Mutating a nanobody against an XRE family regulator

The target, a DNA-binding XRE family transcriptional regulator from Staphylococcaceae: MAHRLEEIRKSKGITQTHVALKLGYKTSSYYNSIEKDKNYVPKLDMAYKLSEILNEPLEELFPNEKILA

The starting nanobody: QVQLVESGGGLVQAGGSLRLSCAASGFTSSDLVMYWYRQAPGKEREWVAAILMSTGFSEYADSVKGRFTISRDNAKNTVYLQMNSLKPEDTAVYYCYVYDGGHYWGQGTQVTVSA

This is the structural model for those sequences.
Amino acid sequence: MAHRLEEIRKSKGITQTHVALKLGYKTSSYYNSIEKDKNYVPKLDMAYKLSEILNEPLEELFPNEKILA
Amino acid sequence: QVQLVESGGGLVQAGGSLRLSCAASGFTSSDLVMYWYRQAPGKEREWVAAILMSTGFSEYADSVKGRFTISRDNAKNTVYLQMNSLKPEDTAVYYCYVYDGGHYWGQGTQVTVSA
């Protein structure tokens, strides 16, 4: 698993709708597909957005990935 | 201080309509996602709808799509839930909710739909 998005989001009680809307999507369906993709690795700008929305460091969201600052 | 204040609940016959309001104050975030949840007696609290205050983009639970409409008034940090074609299974306490670094719930407003 390249990411811990679902695990961390659920642990904080945050809905997929919350994340999707904050990312600028109109519905949660695309974000749900991101969480279900076990190999998902974001580009740097998306990684920072997710870190901010989930209030979690990049290293915790993507612990086994080389995401360069 | 953070406050969420719901209003608009009541008793209505099946097929009727109600409009709920929730006013938010004291939050530090400039862009809230505001939610409606509901809890029927003996059941778990369930999500109903959400709206991002800045854009108005909104999403609904399948059970209420086409019948409920969430909307907002950004100037007042207030969201509304227009509930049409109400059914007895919509009977619940309806809660306003915000996530803003923490979980904030209103006191709830009772909606009762009689057959």

The site spans helical target residues S11, K12, T17, H18, L21, K22, I53 and L54, and loop residues G13, I14, T15 and N55. All structures and changes in binding here are predicted by computation, not measured. Numbering runs sequentially along each chain, without an antibody scheme. Every mutation is in the nanobody, and each mutant is built from and compared with the template, the best design so far.

1. Do S to D at position 29 and F to Y at position 57 improve or worsen binding? Prediction: neither; the pair looks neutral. In CDR1, S29 only grazes target K22, whereas D29 forms a salt bridge with it. In CDR2, the ring at 57 trades target Y25 for G24 while staying against K26. Nanobody Y35 loses its hydrogen bond to target H18, so gains and losses may cancel. The template stays.

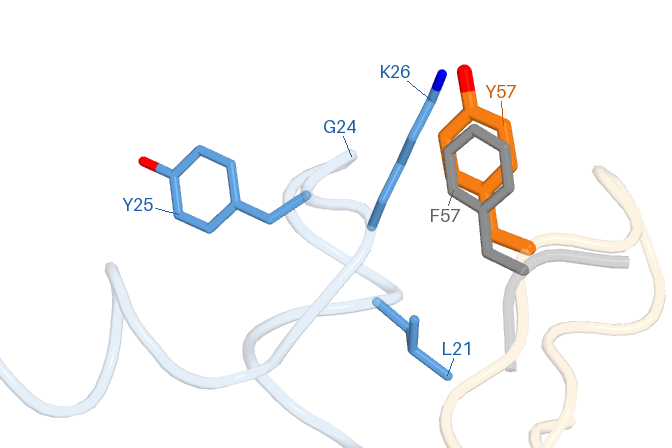
F to Y at position 57 near target L21, G24, Y25 and K26, with the old side chain gray, the new one orange and target residues blue. These views use one predicted model apiece and draw its polar contacts as dashes; the description keeps to bonds found in a majority of the models.

2. With Y to F at position 99 and H to K at position 103, does the mutant retain, exceed or fall short of the template's binding? Prediction: it exceeds it. In CDR3, Y99 lies against target I14 and H18; F99, lacking the hydroxyl, meets I14, L54 and K12, plausibly a good setting for a nonpolar ring. H103 hydrogen-bonds to the target backbone at K12, and K103 does so at S11. The pose shifts, letting nanobody Y35 and Y37 bond to the target backbone at T15 and G13, while contacts with target K22 and K26 are lost. Both mutations enter the template, with the credit undivided.

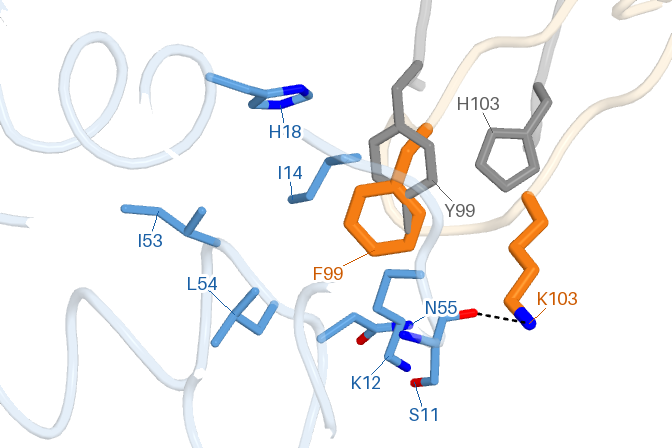
Y to F at position 99 and H to K at position 103, with target S11, K12, I14, H18 and L54.

3. Is there any binding benefit from V to I at position 33? Prediction: yes, there is a benefit. Both CDR1 side chains rest against target H18, so no new partner explains it. Isoleucine keeps valine's branched shape and adds one carbon, which may fill the space more snugly. I33 is carried forward.

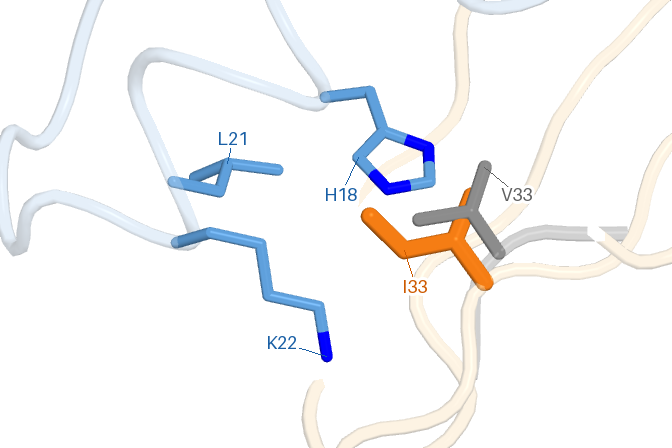
V to I at position 33, with target H18, L21 and K22.

4. Do L to E at position 32 and G to T at position 101 help or hurt? Prediction: they hurt badly. L32 has no lasting contact with the target, and G101 makes a backbone hydrogen bond to target N55. The mutant has no reliable placement. A charge at 32 might disturb CDR1, or threonine might restrict CDR3; this pair cannot tell us which.

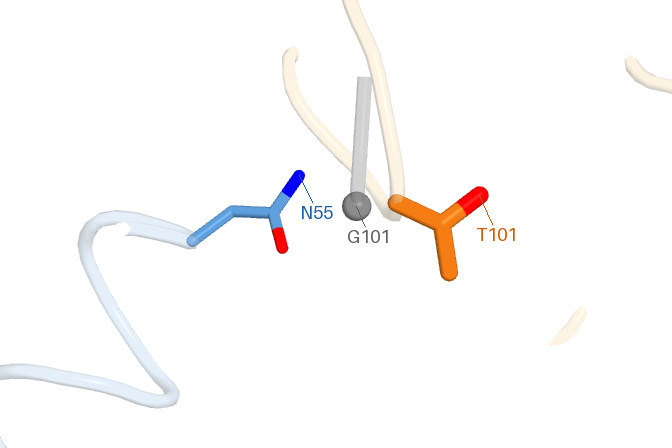
G to T at position 101 near target N55, overlaid on the template's pose.

5. Do I to H at position 33 and Y to H at position 35 weaken or strengthen binding? Prediction: they weaken it greatly. In the template, both positions touch target H18. Y35 also contacts target I14 and hydrogen-bonds to H18 and the T15 backbone. With two histidines, no dependable pose emerges, perhaps because their polar rings replace too much nonpolar surface.

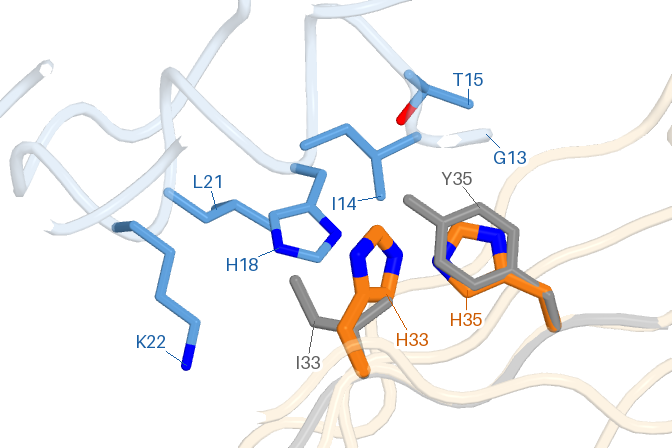
Histidines at positions 33 and 35 near target I14, T15 and H18, overlaid on the template's pose.

6. Does D to E at position 31 bring about stronger binding? Prediction: no, it roughly matches the template. Either residue hydrogen-bonds to target K22 through backbone, which probably explains why a longer side chain matters little. The template keeps D31.

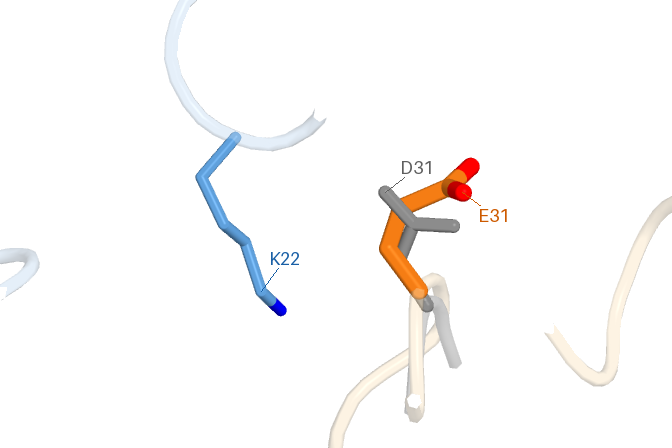
D to E at position 31, with target K22.

7. Do S to W at position 29 and I to H at position 33 improve or worsen binding? Prediction: they worsen it sharply. S29 scarcely reaches target K22, I33 sits against target H18, and the mutant cannot be placed with confidence. H33 is shared with mutant 5, making it a suspect, but the bulky tryptophan could also contribute.

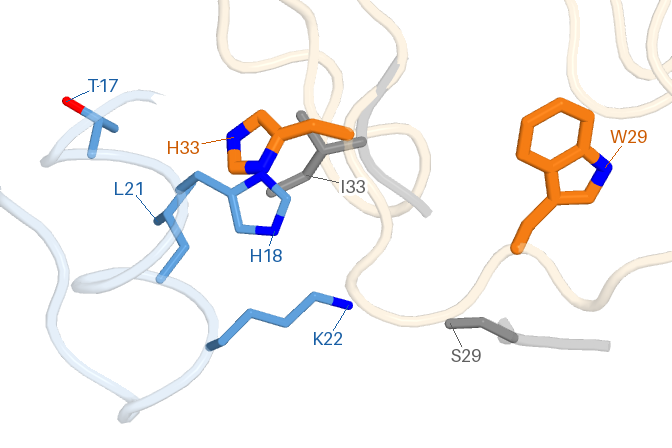
I to H at position 33 and S to W at position 29 near target H18 and K22, overlaid on the template's pose.

8. Does Y to N at position 97 retain, exceed or fall short of the template's binding? Prediction: it falls far short. Y97, in CDR3, lies against target G13 and hydrogen-bonds to the target backbone at K12. N97 leaves the pose uncertain. Asparagine can form hydrogen bonds, but probably lacks both the reach and the broad face needed to cover a glycine.

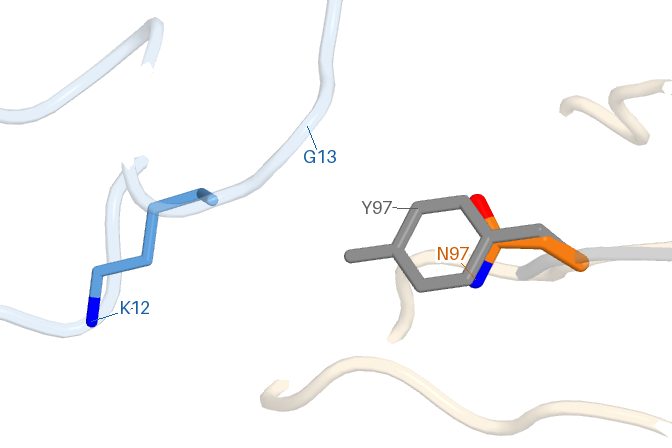
Y to N at position 97 near target K12 and G13, overlaid on the template's pose.

9. Is there any binding benefit from F to Y at position 99? Prediction: none; it is a major liability. The ring still meets target K12 and I14, but its packing against L54 gives way to a hydrogen bond with that residue's backbone. The new bond apparently does not repay the cost of putting a hydroxyl in a nonpolar spot. This reversal suggests that F99 contributes to the gain in mutant 2.

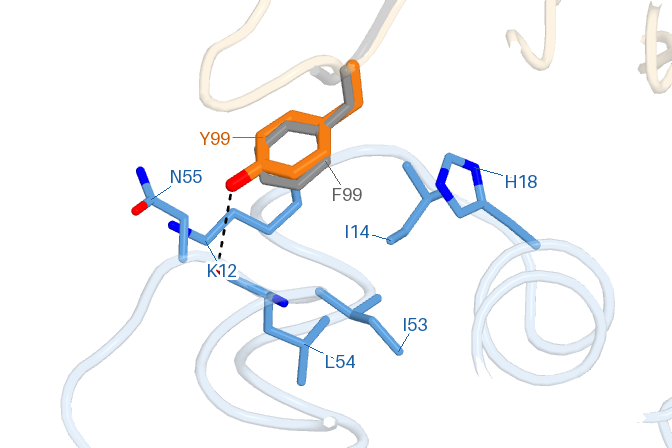
F to Y at position 99, with target K12, I14 and L54.

10. Does I to Y at position 33 help or hurt? Prediction: it hurts severely. I33 fits against target H18, whereas Y33 yields no trustworthy pose. A space that suits valine and isoleucine may be too tight for an aromatic ring.

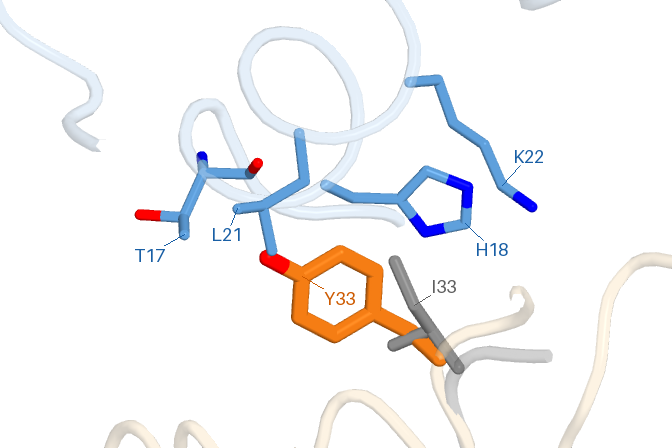
I to Y at position 33 near target H18, L21 and K22, overlaid on the template's pose.

11. Does Y to H at position 35 weaken or strengthen binding? Prediction: it weakens it greatly. This mutation from mutant 5 is enough alone to leave the pose unresolved. Histidine is shorter than tyrosine and probably cannot cover target I14 while bonding to both H18 and the T15 backbone.

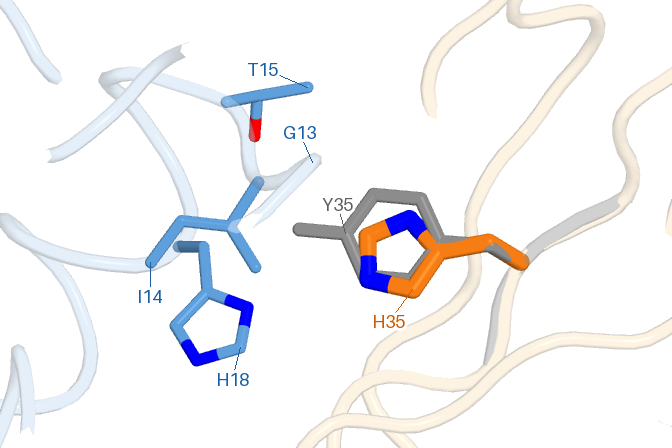
Y to H at position 35 near target I14, T15 and H18, overlaid on the template's pose.

12. Do I to L at position 33 and Y to P at position 97 bring about stronger binding? Prediction: no, binding weakens drastically. The template's residues touch target H18 and G13 respectively, but the mutant finds no convincing pose. Proline cannot supply tyrosine's bond to the target K12 backbone and may distort the nanobody, so leucine at 33 cannot be judged separately.

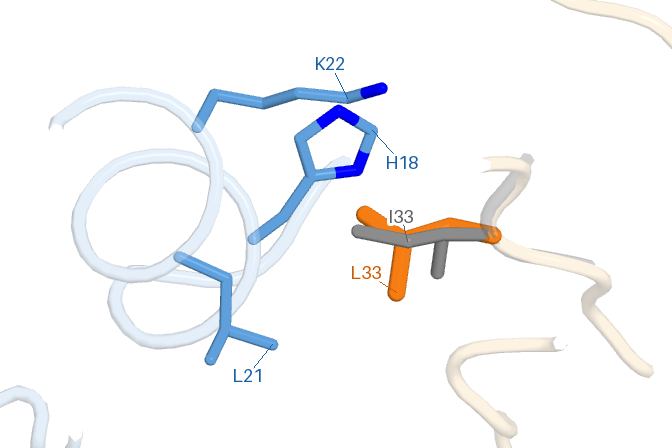
I to L at position 33 near target H18, L21 and K22, overlaid on the template's pose.

13. Does L to K at position 52 improve or worsen binding? Prediction: neither; it looks neutral. L52, in CDR2, packs against target L21, which K52 only brushes. That hydrophobic contact seems to contribute little. The template keeps L52.

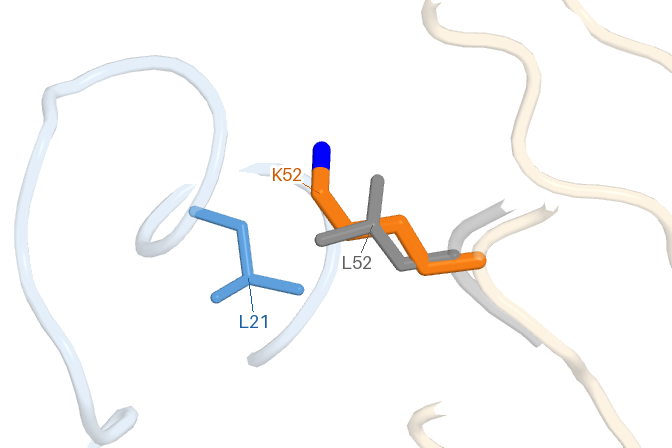
L to K at position 52, with target L21.

14. With L to A at position 52 and G to T at position 101, does the mutant retain, exceed or fall short of the template's binding? Prediction: it exceeds it. A52 largely withdraws from target L21, and T101 keeps the backbone bond to target N55. Elsewhere, nanobody D31 gains a salt bridge to target K22, and nanobody K103 packs against target K12. Less bulk at 52 or a stiffer CDR3 might improve the seating, but neither mutation is tested alone. Both enter the template. That T101 is tolerated here points to E32 as the likelier problem in mutant 4.

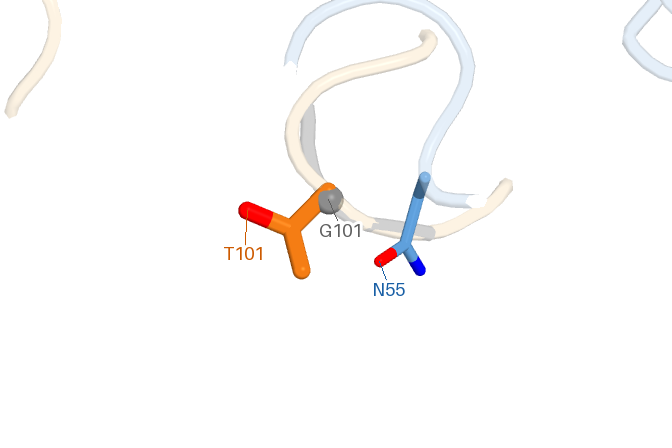
G to T at position 101, with target N55.

15. Is there any binding benefit from F to Q at position 99? Prediction: none; it is a serious liability. F99 nestles among target K12, I14 and L54, while Q99 gives no reliable pose. As with tyrosine, a polar group seems poorly suited to this patch.

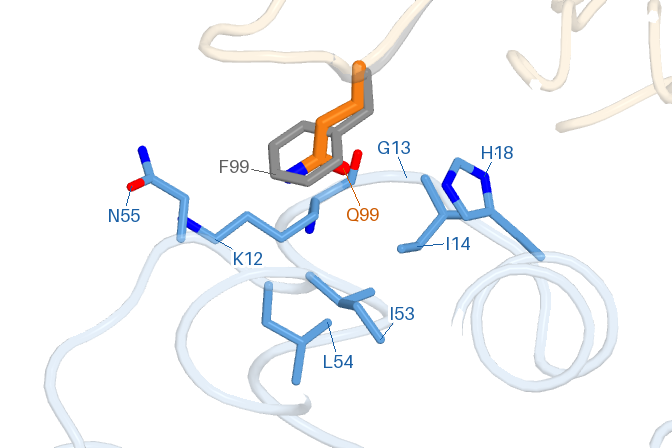
F to Q at position 99 near target K12, I14 and L54, overlaid on the template's pose.

16. Do E to M at position 59 and T to I at position 101 help or hurt? Prediction: they hurt badly. E59, in CDR2, hydrogen-bonds to target T15 and T17. M59 instead touches target T17, L21 and K26 to S28, and I101 loses the link to target N55. The pose shifts, and nanobody Y35 and Y37 lose their bonds to the target backbone. Added packing around target L21 apparently cannot replace these polar anchors, though either mutation could be responsible.

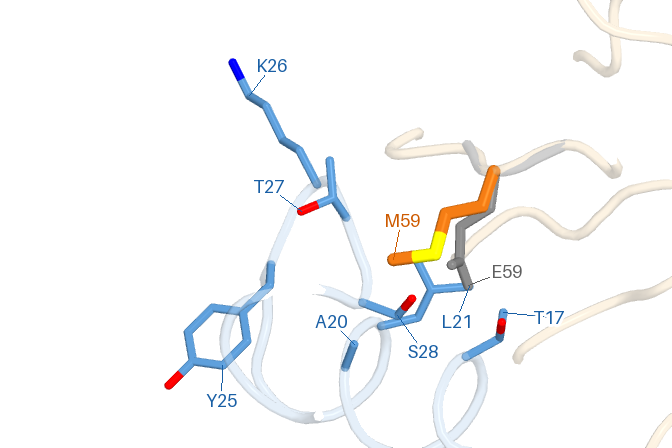
E to M at position 59 near target T17, L21, K26, T27 and S28, with the template overlaid on the new pose.

17. Do Y to H at position 97 and F to V at position 99 weaken or strengthen binding? Prediction: they weaken it greatly. The template's two rings cover target K12, G13, I14 and L54, and the mutant has no dependable placement. Both replacements are smaller and may leave gaps, but their effects cannot be separated.

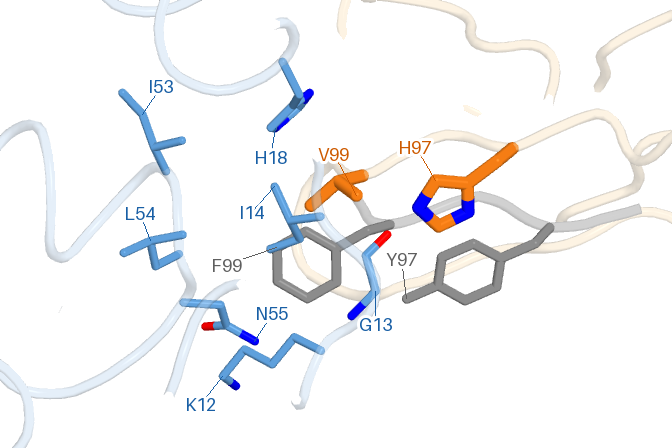
Y to H at position 97 and F to V at position 99, with target K12, G13, I14 and L54.

18. Do E to T at position 59 and Y to Q at position 97 bring about stronger binding? Prediction: no, binding is much weaker, with no clear pose. Threonine may be too short to bond to target T15 and T17 as E59 does, and glutamine lacks Y97's ring over target G13. Since mutant 8 suffers from losing Y97 alone, the cost of T59 remains uncertain.

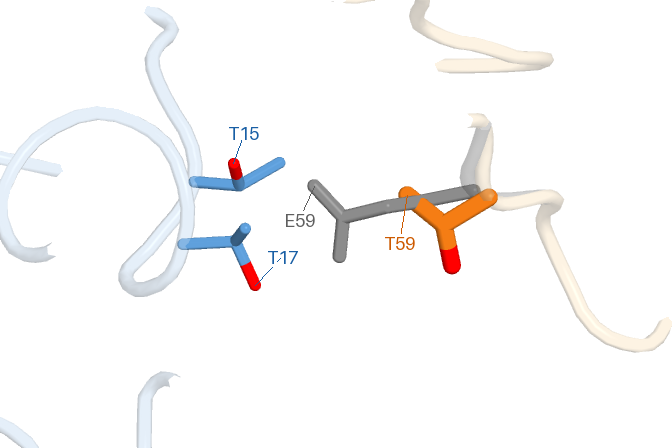
E to T at position 59 near target T15 and T17, overlaid on the template's pose.

The best design is mutant 14: QVQLVESGGGLVQAGGSLRLSCAASGFTSSDLIMYWYRQAPGKEREWVAAIAMSTGFSEYADSVKGRFTISRDNAKNTVYLQMNSLKPEDTAVYYCYVFDTGKYWGQGTQVTVSA

It carries I33, A52, F99, T101 and K103, has a confidently modelled interface, and is predicted to bind far better than the start.

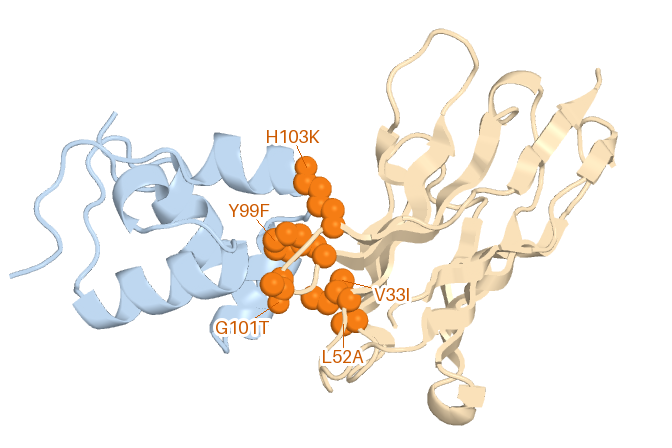
The whole final complex, with the target pale blue, the nanobody pale orange and side chains that differ from the start as orange spheres.

What does this target want? The predictions favor aromatic side chains gathered around target K12 to H18. Nanobody Y35 and Y97 combine packing with hydrogen bonds to the target backbone, as does framework Y37, which is never mutated. Position 99 favors phenylalanine's nonpolar ring against target I14 and L54, and position 33 favors compact, branched isoleucine against target H18.

Around this core, the favored design has E59 bonding to target T15 and T17, D31 pairing with target K22, and T101 and K103 bonding to target N55 and S11, although their separate contributions are unresolved. Positions 31 and 52 tolerate some change. The predictions argue against polar groups at 99, a large ring at 33 and shorter replacements for Y35 or Y97, and more tentatively against a charge at 32 or the loss of E59.